The target is the UPF0235 protein SAMN05428979_3401 from Alphaproteobacteria, or possibly one domain of it.

Target sequence: MNARSPRPFEQVAGGGLRLRVRVTPKAAHDRVDGVVTRDDGLCVLKLRVRAVPDKGAANRAVIAFVARLLGLPKRDVRLVSGAAARVKLLELDADAQELAARLCSICDRAG

The site is mostly helical. One part runs from Ala67 to Leu70 and into a loop at Gly71 and Leu72. The other comprises the loop residue Asp95 and the helical Gln97, Glu98, Ala101, Arg102, Ser105 and Arg109.

The binder is a nanobody of 113 residues, numbered sequentially rather than by an antibody scheme.

Starting sequence: DVQLQASGGGSVQAGGSLRLSCVASQNLSDIWSVGWYRQVPGSQRERVALIVDGITFYAGSVEGRFTISRDNAKNSIYLQMNNLKPEDSAVYYCRARDDDVYWGQGTQVTVSS

Backbone model:
């Protein structure tokens, strides 16, 4: 039996979504690794990205990868917190219903 | 690069039906979102119907009256519009999305009272 799990995203006022990701850099390929719910109930989408050692490279790679997953221009994927952290909060400035459906599909396939 | 061509618009009296078609230049099987949008001059283009990874969504104003479908064998997306109302008059655009977005050229729908 699987209880309904929380999702790593939520709709924001004024449209769009916020998406929580946990990032593993230095991977061979950009990839979705799955979803994890932390002990505090916070749900994050696990990603790995190809990254260089440059400070901003992981952040730029995450933005680019998420933009590609969702068919968005990079300017519509904004890093709003966690620039120096593995868990990052992204804001997605696009149709929330369409993006939520896509993200649910991605999460379900990763689970 | 995917090119989309929309057709099937026209004039109809209120209560009537129309079926819009959108033919893609390439295979749609890797496209995760297809949809129909509409625009009245002076307004933003609004979402009418989507299929996202096989799940359909409709704008509240058209739910129960419109049906979106896709036929990957024919590289086609359809919008069946029943019980049309004057407020459904607009230019209708099909759209496909994968890691990029592709828009069709519009087809005019005009519903007279």
């Amino acid at each position: 039996m699987n209880a309904r799990s929380p999702r790593p995203f939520e709709q924001v006022a004024g449209g769009g979504l916020r998406l929580r990701v946990r990032v593993t850099p230095k991977a061979a390929h950009d990839r979705v690794d799955g979803v994890v719910t932390r002990d505090d109930g916070l749900c994050v989408l696990k990603l790995r990205v190809r990254a260089v050692p440059d400070k901003g490279a992981a952040n730029r790679a995450v933005i680019a990868f998420v933009a590609r997953l969702l068919g968005l221009p990079k300017r519509d994927v904004r890093l709003v917190s966690g620039a120096a952290a593995r868990v990052k909060l992204l804001e997605l400035d696009a149709d929330a219903q369409e993006l939520a459906a896509r993200l649910c599909s991605i999460c379900d396939r990763a689970g | 690069d995917v090119q989309l061509q929309a057709s099937g618009g026209g004039s109809v009296q209120a209560g009537g039906s129309l079926r819009l078609s959108c033919v893609a230049s390439q295979n749609l099987s890797d496209i995760w979102s297809v949809g129909w949008y509409r625009q009245v001059p002076g307004s933003q283009r609004e979402r009418v119907a989507l299929i996202v990874d096989g799940i359909t969504f409709y704008a509240g104003s058209v739910e129960g009256r419109f049906t979106i479908s896709r036929d990957n064998a024919k590289n086609s997306i359809y919008l069946q519009m029943n019980n049309l109302k004057p407020e459904d008059s607009a230019v209708y655009y099909c759209r496909a999305r994968d890691d990029d977005v592709y828009w069709g050229q519009g087809t005019q729908v005009t519903v007279s009272s």

All structures here, and all gains, losses and neutral effects, are computed estimates rather than measurements. Each mutant is built on and compared with the baseline, the best design up to that point.

## Mutant 1: V101L

With V101L, predicted affinity increases. The binder's Val101, in CDR3, only grazes the target's Gly71, and the longer leucine makes no persistent contact with the target. The contacts therefore do not explain the gain. Leu101 enters the baseline.

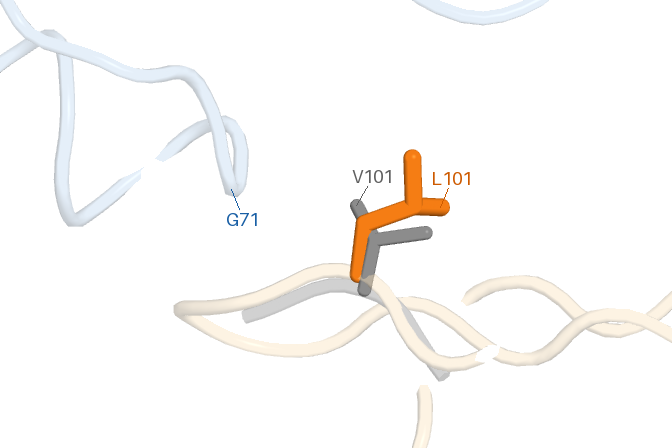
V101L near the target's Gly71, with the old side chain in gray, the new one in orange and target residues in blue. Throughout, dashed lines are the polar contacts of just the one model drawn; the discussion ignores those that don't recur across predictions.

## Mutant 2: L50S and D100E

Together, L50S and D100E give a large predicted loss, and the mutant cannot be placed reliably on the target. In the baseline, Leu50 of CDR2 rests against the target's Glu98, while Asp100 of CDR3 just brushes Gly71. A small, polar serine could leave a gap beside Glu98, but the two mutations cannot be judged separately.

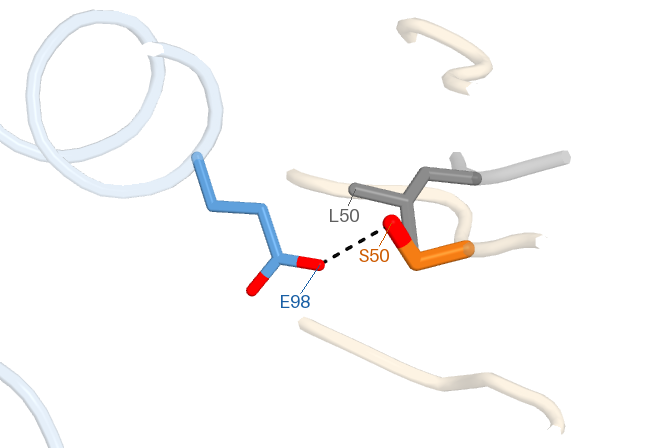
L50S beside the target's Glu98.

## Mutant 3: D53I

Predicted affinity is much lower with D53I, and no dependable binding mode emerges. Asp53 in CDR2 forms a salt bridge with the target's Arg102 and lies against Ser105, to which it also hydrogen-bonds. An isoleucine side chain offers neither charge nor hydrogen bonding, so it probably suits this polar, basic patch poorly.

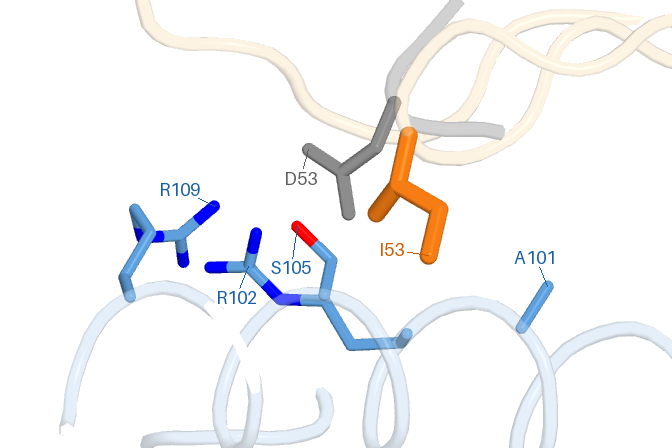
D53I overlaid on the baseline pose, with the target's Ala101, Arg102, Ser105 and Arg109.

## Mutant 4: D100R

D100R is predicted to impair binding severely. Where Asp100 skims the target's Gly71, the arginine finds no lasting partner, and the nanobody shifts position. Its Asp53 loses the hydrogen bond to the target's Ser105, and its Asp99 loses contact with Arg68. The cost seems to lie in this wider movement, since the original contact is so slight.

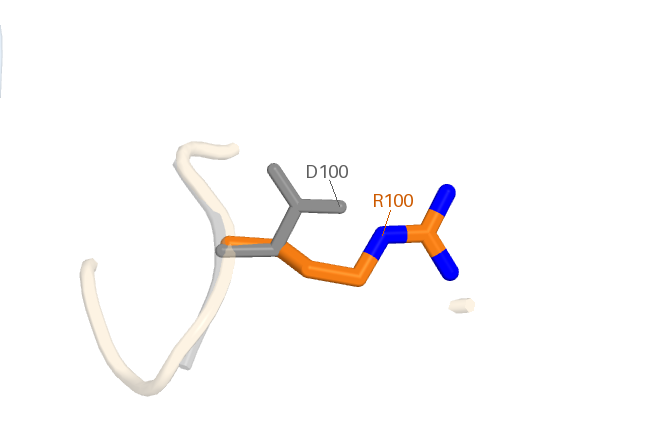
D100R, with the old binder overlaid on the new pose and no target residue near enough to draw.

## Mutant 5: R95H

R95H sharply decreases predicted affinity and leaves the placement of the binder uncertain. Arg95 in CDR3 makes a salt bridge with the target's Glu98. Histidine is shorter and mostly uncharged at neutral pH, so it likely cannot supply the reach or the charge that this pairing needs.

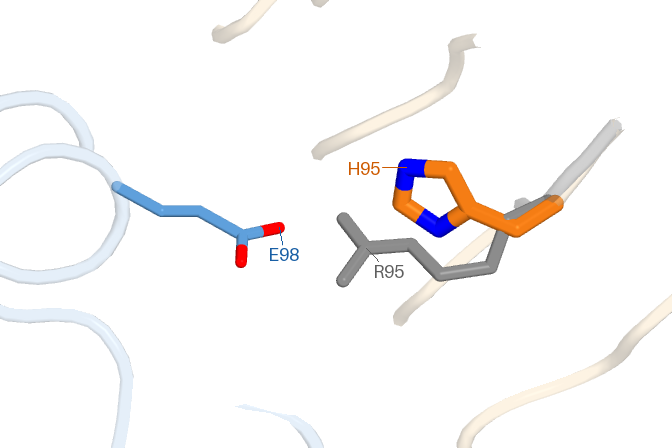
R95H superimposed on the baseline pose, next to the target's Glu98.

## Mutant 6: S33A and D100S

The pair S33A and D100S brings a steep predicted loss, with no trustworthy model of the complex. Ser33 in CDR1 hydrogen-bonds to the target's Glu98, and alanine lacks the hydroxyl for this. That is a plausible cause, although replacing Asp100 at the fringe near Gly71 may also contribute.

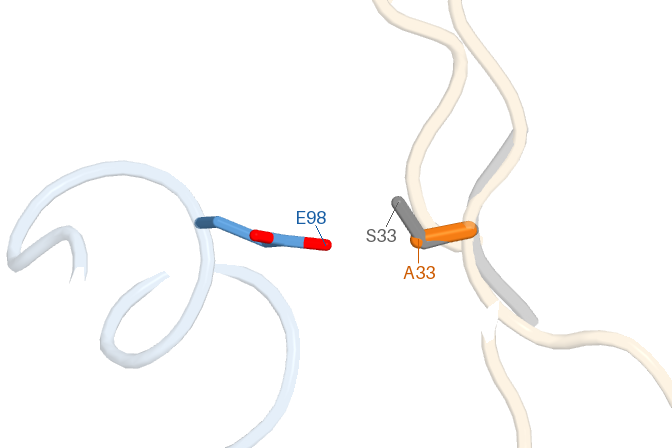
S33A placed on the baseline pose, beside the target's Glu98.

## Mutant 7: I55K and D100R

Combining I55K with D100R increases predicted affinity. Position 55 in CDR2 has no persistent target contact as either isoleucine or lysine, and Arg100 brushes the target's Gly71 just as the aspartate does.

Compare mutant 4, where D100R alone causes a large predicted loss on the same baseline. Its effect evidently depends on position 55, in a way the contacts do not reveal, and we have no result for I55K alone. Both mutations join Leu101 in the baseline.

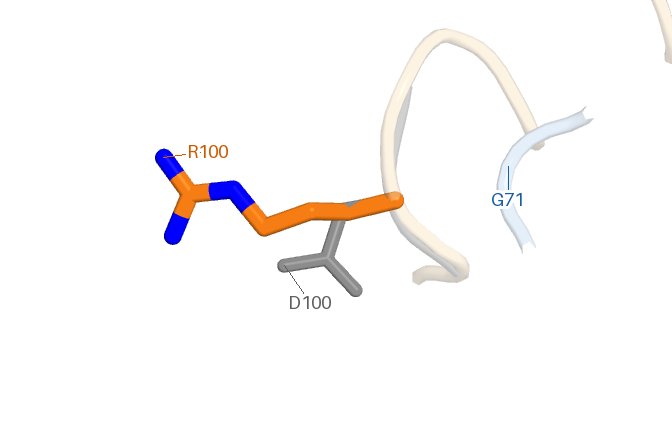
D100R near the target's Gly71.

## Mutant 8: R97E and D99Q

Predicted affinity falls steeply with R97E and D99Q, and the model settles on no reliable arrangement. Arg97 in CDR3 links both parts of the site: it hydrogen-bonds to the backbone of the target's Gly71, forms a salt bridge with Glu98, and lies against both. A glutamate here would be expected to repel Glu98. However, the binder's Asp99, which contacts Arg68, changes too, so the blame cannot be apportioned.

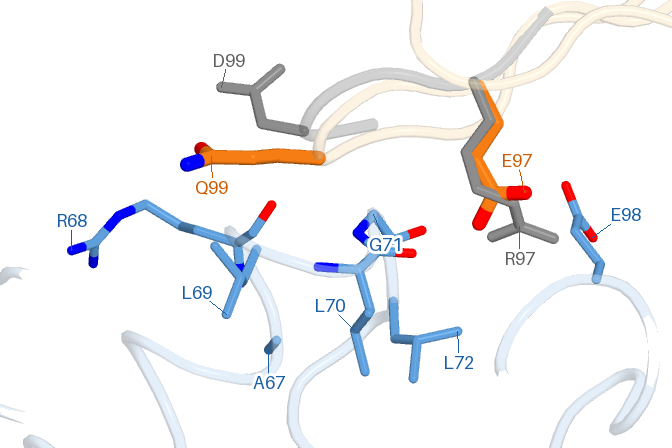
R97E and D99Q overlaid on the baseline pose, with the target's Ala67 to Leu72 and Glu98.

## Mutant 9: D98G

D98G is predicted to improve binding. The binder's residue 98, in CDR3, makes a hydrogen bond to the target's Gly71 that uses only backbone atoms, and glycine preserves it. Removing the side chain may let the loop adopt a more comfortable conformation, though the unchanged contact cannot confirm this. Gly98 is carried forward.

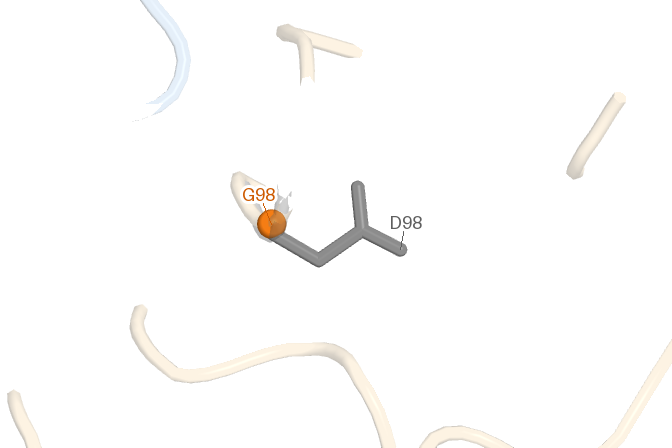
D98G, with no target residue close enough to be drawn.

## Mutant 10: D99S

D99S leaves predicted affinity essentially unchanged. In the current baseline, Asp99 of CDR3 makes only glancing contact with the target's Ala67, Arg68, Gly71 and Leu72, and serine keeps all but the one with Leu72. The negative charge thus seems to add little, despite the nearby arginine. The baseline retains Asp99.

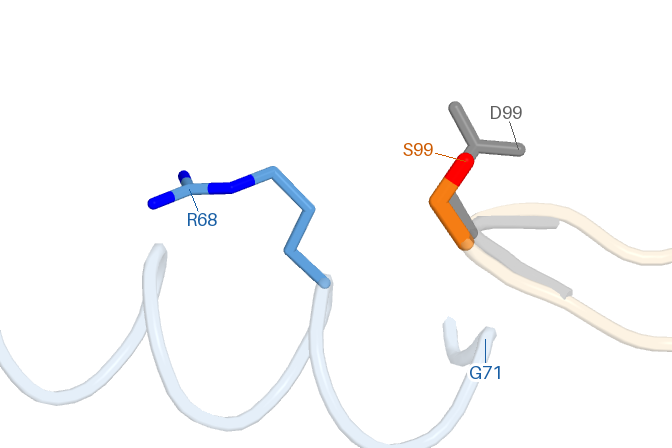
D99S with the target's Arg68 and Gly71.

## Mutant 11: R97T

A large predicted loss follows R97T. Threonine still rests against the target's Gly71 and hydrogen-bonds to Glu98, and the binder's Tyr37 gains a hydrogen bond to Asp95. Gone, however, are the salt bridge with Glu98 and the hydrogen bond to the Gly71 backbone. This single mutation suggests that neutral hydrogen bonds are a poor substitute for arginine's length and charge here.

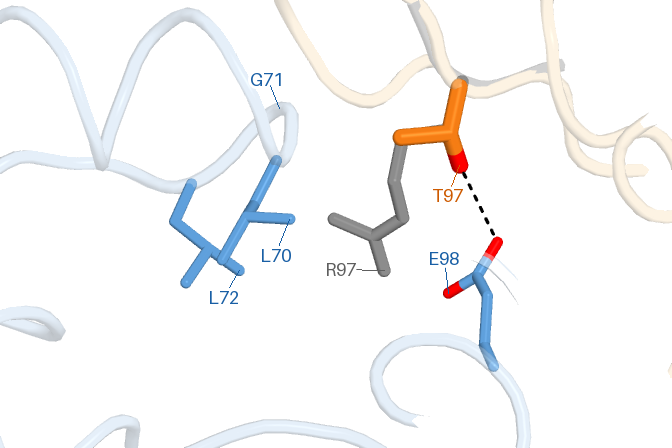
R97T among the target's Leu70, Gly71, Leu72 and Glu98.

## Mutant 12: W32D and R100H

With W32D and R100H, predicted affinity is far lower, and the binder has no well-defined position. Trp32 in CDR1 spreads its ring against the target's Leu70, Glu98 and Arg102. Aspartate would remove that broad surface and bring a negative charge near Glu98. Arg100 only skims Gly71, but mutant 4 warns us against assuming that a change there is harmless.

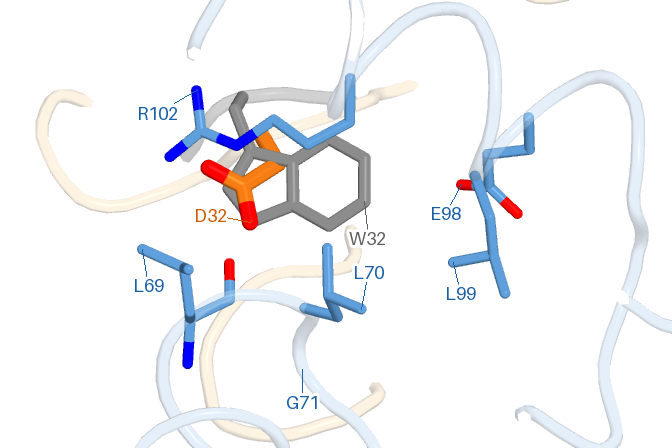
W32D superimposed on the baseline pose, with the target's Leu69, Leu70, Gly71, Glu98, Leu99 and Arg102.

## Mutant 13: F57Y and D99Y

F57Y with D99Y decreases predicted affinity. Phe57 in CDR2 lies against the target's Gln97 and Ala101, whereas tyrosine keeps only Ala101. Tyr99 trades the aspartate's light contacts for firmer packing against Arg68, and the binder's Val52 loses touch with Glu98. Either larger side chain might unsettle the fit along the helix.

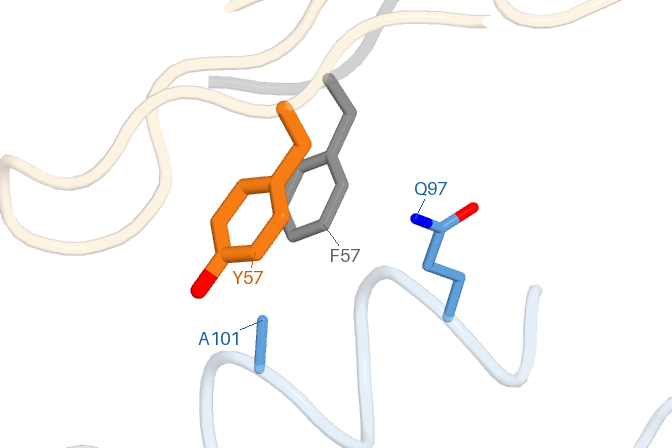
F57Y next to the target's Gln97 and Ala101.

## Mutant 14: S33K

S33K is predicted to impair binding greatly, and no convincing complex results. Ser33 sits against the target's Glu98 and hydrogen-bonds to it. Lysine complements the charge of a glutamate, but it is much longer than serine and probably has no room among the binder residues already gathered there.

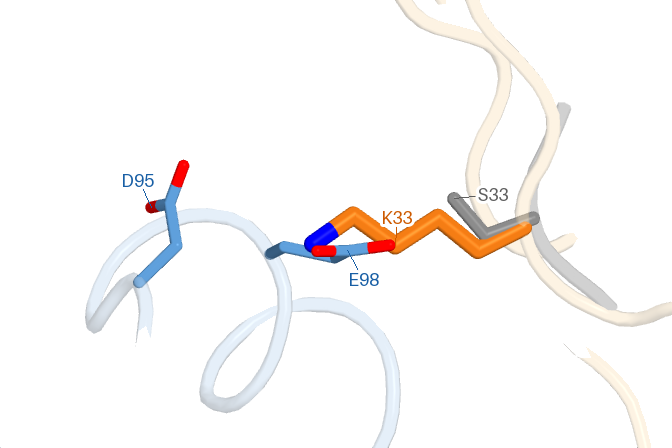
S33K placed on the baseline pose, near the target's Asp95 and Glu98.

## Mutant 15: D53E

Predicted affinity stays about level with D53E. Asp53 now forms salt bridges with the target's Arg102 and Arg109, and glutamate keeps both. The hydrogen bond to Ser105 goes, although packing there remains, and Glu53 lies against Arg102 while the binder's Val52 loses that contact. Set beside D53I, this suggests that charge matters more than exact length. Asp53 stays in the baseline.

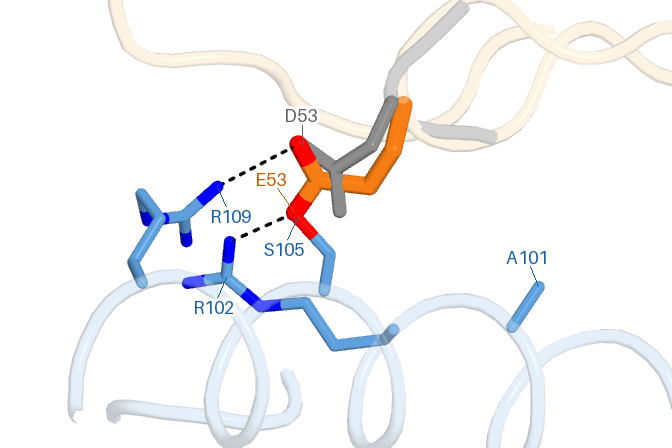
D53E with the target's Ala101, Arg102, Ser105 and Arg109.

## Mutant 16: F57N and R97E

F57N and R97E together lower predicted affinity drastically, leaving the binding mode unresolved. Asparagine removes the ring that covers the target's Gln97 and Ala101, while glutamate replaces the arginine that engages Gly71 and Glu98. The loss is consistent with the other mutants at position 97, so it tells us little about F57N itself.

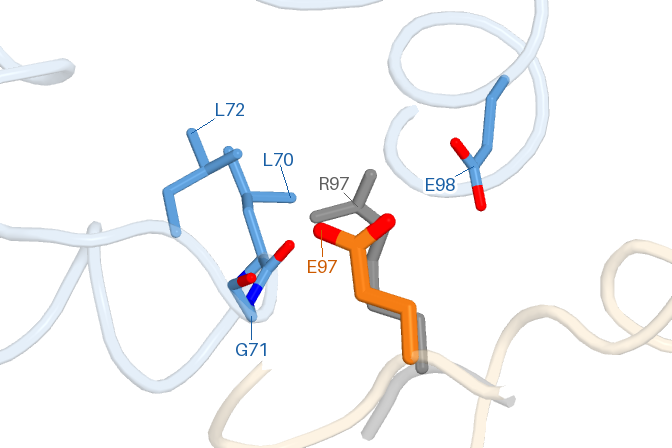
R97E overlaid on the baseline pose, with the target's Leu70, Gly71, Leu72 and Glu98.

The best design overall is mutant 9, which carries I55K, D98G, D100R and V101L. Its interface is modelled with confidence, and its predicted affinity is far higher than that of the starting nanobody.

Final sequence: DVQLQASGGGSVQAGGSLRLSCVASQNLSDIWSVGWYRQVPGSQRERVALIVDGKTFYAGSVEGRFTISRDNAKNSIYLQMNNLKPEDSAVYYCRARGDRLYWGQGTQVTVSS

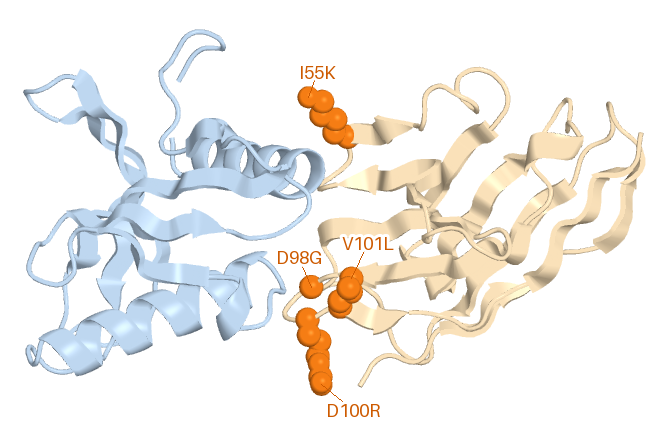
The final complex, with the target in pale blue, the binder in pale orange and the side chains that differ from the start as orange spheres.

What does this target want from a binder? The predictions favor an interface centered on its Glu98, met by arginines at binder positions 95 and 97 and a small hydrogen-bonding serine at 33. They also favor an acid at 53, either aspartate or glutamate, facing the target's Arg102 and Arg109.

Around these, the binder's Trp32, Leu50, Val52 and Phe57 supply nonpolar packing, its framework Arg47 engages the target's Asp95 and Gln97, and the backbone of its Gly98 bonds to Gly71. Keeping the packing residues is prudent, although Trp32, Leu50 and Phe57 are only changed in double mutants, and Val52 and Arg47 are untested.

The predictions argue against shorter, uncharged replacements for Arg95 or Arg97, a long side chain at 33, a hydrophobic one at 53, and Arg100 without Lys55. The predicted gains come from side chains that make little or no contact with the target, so the favored approach is to preserve the charged center and vary its surroundings.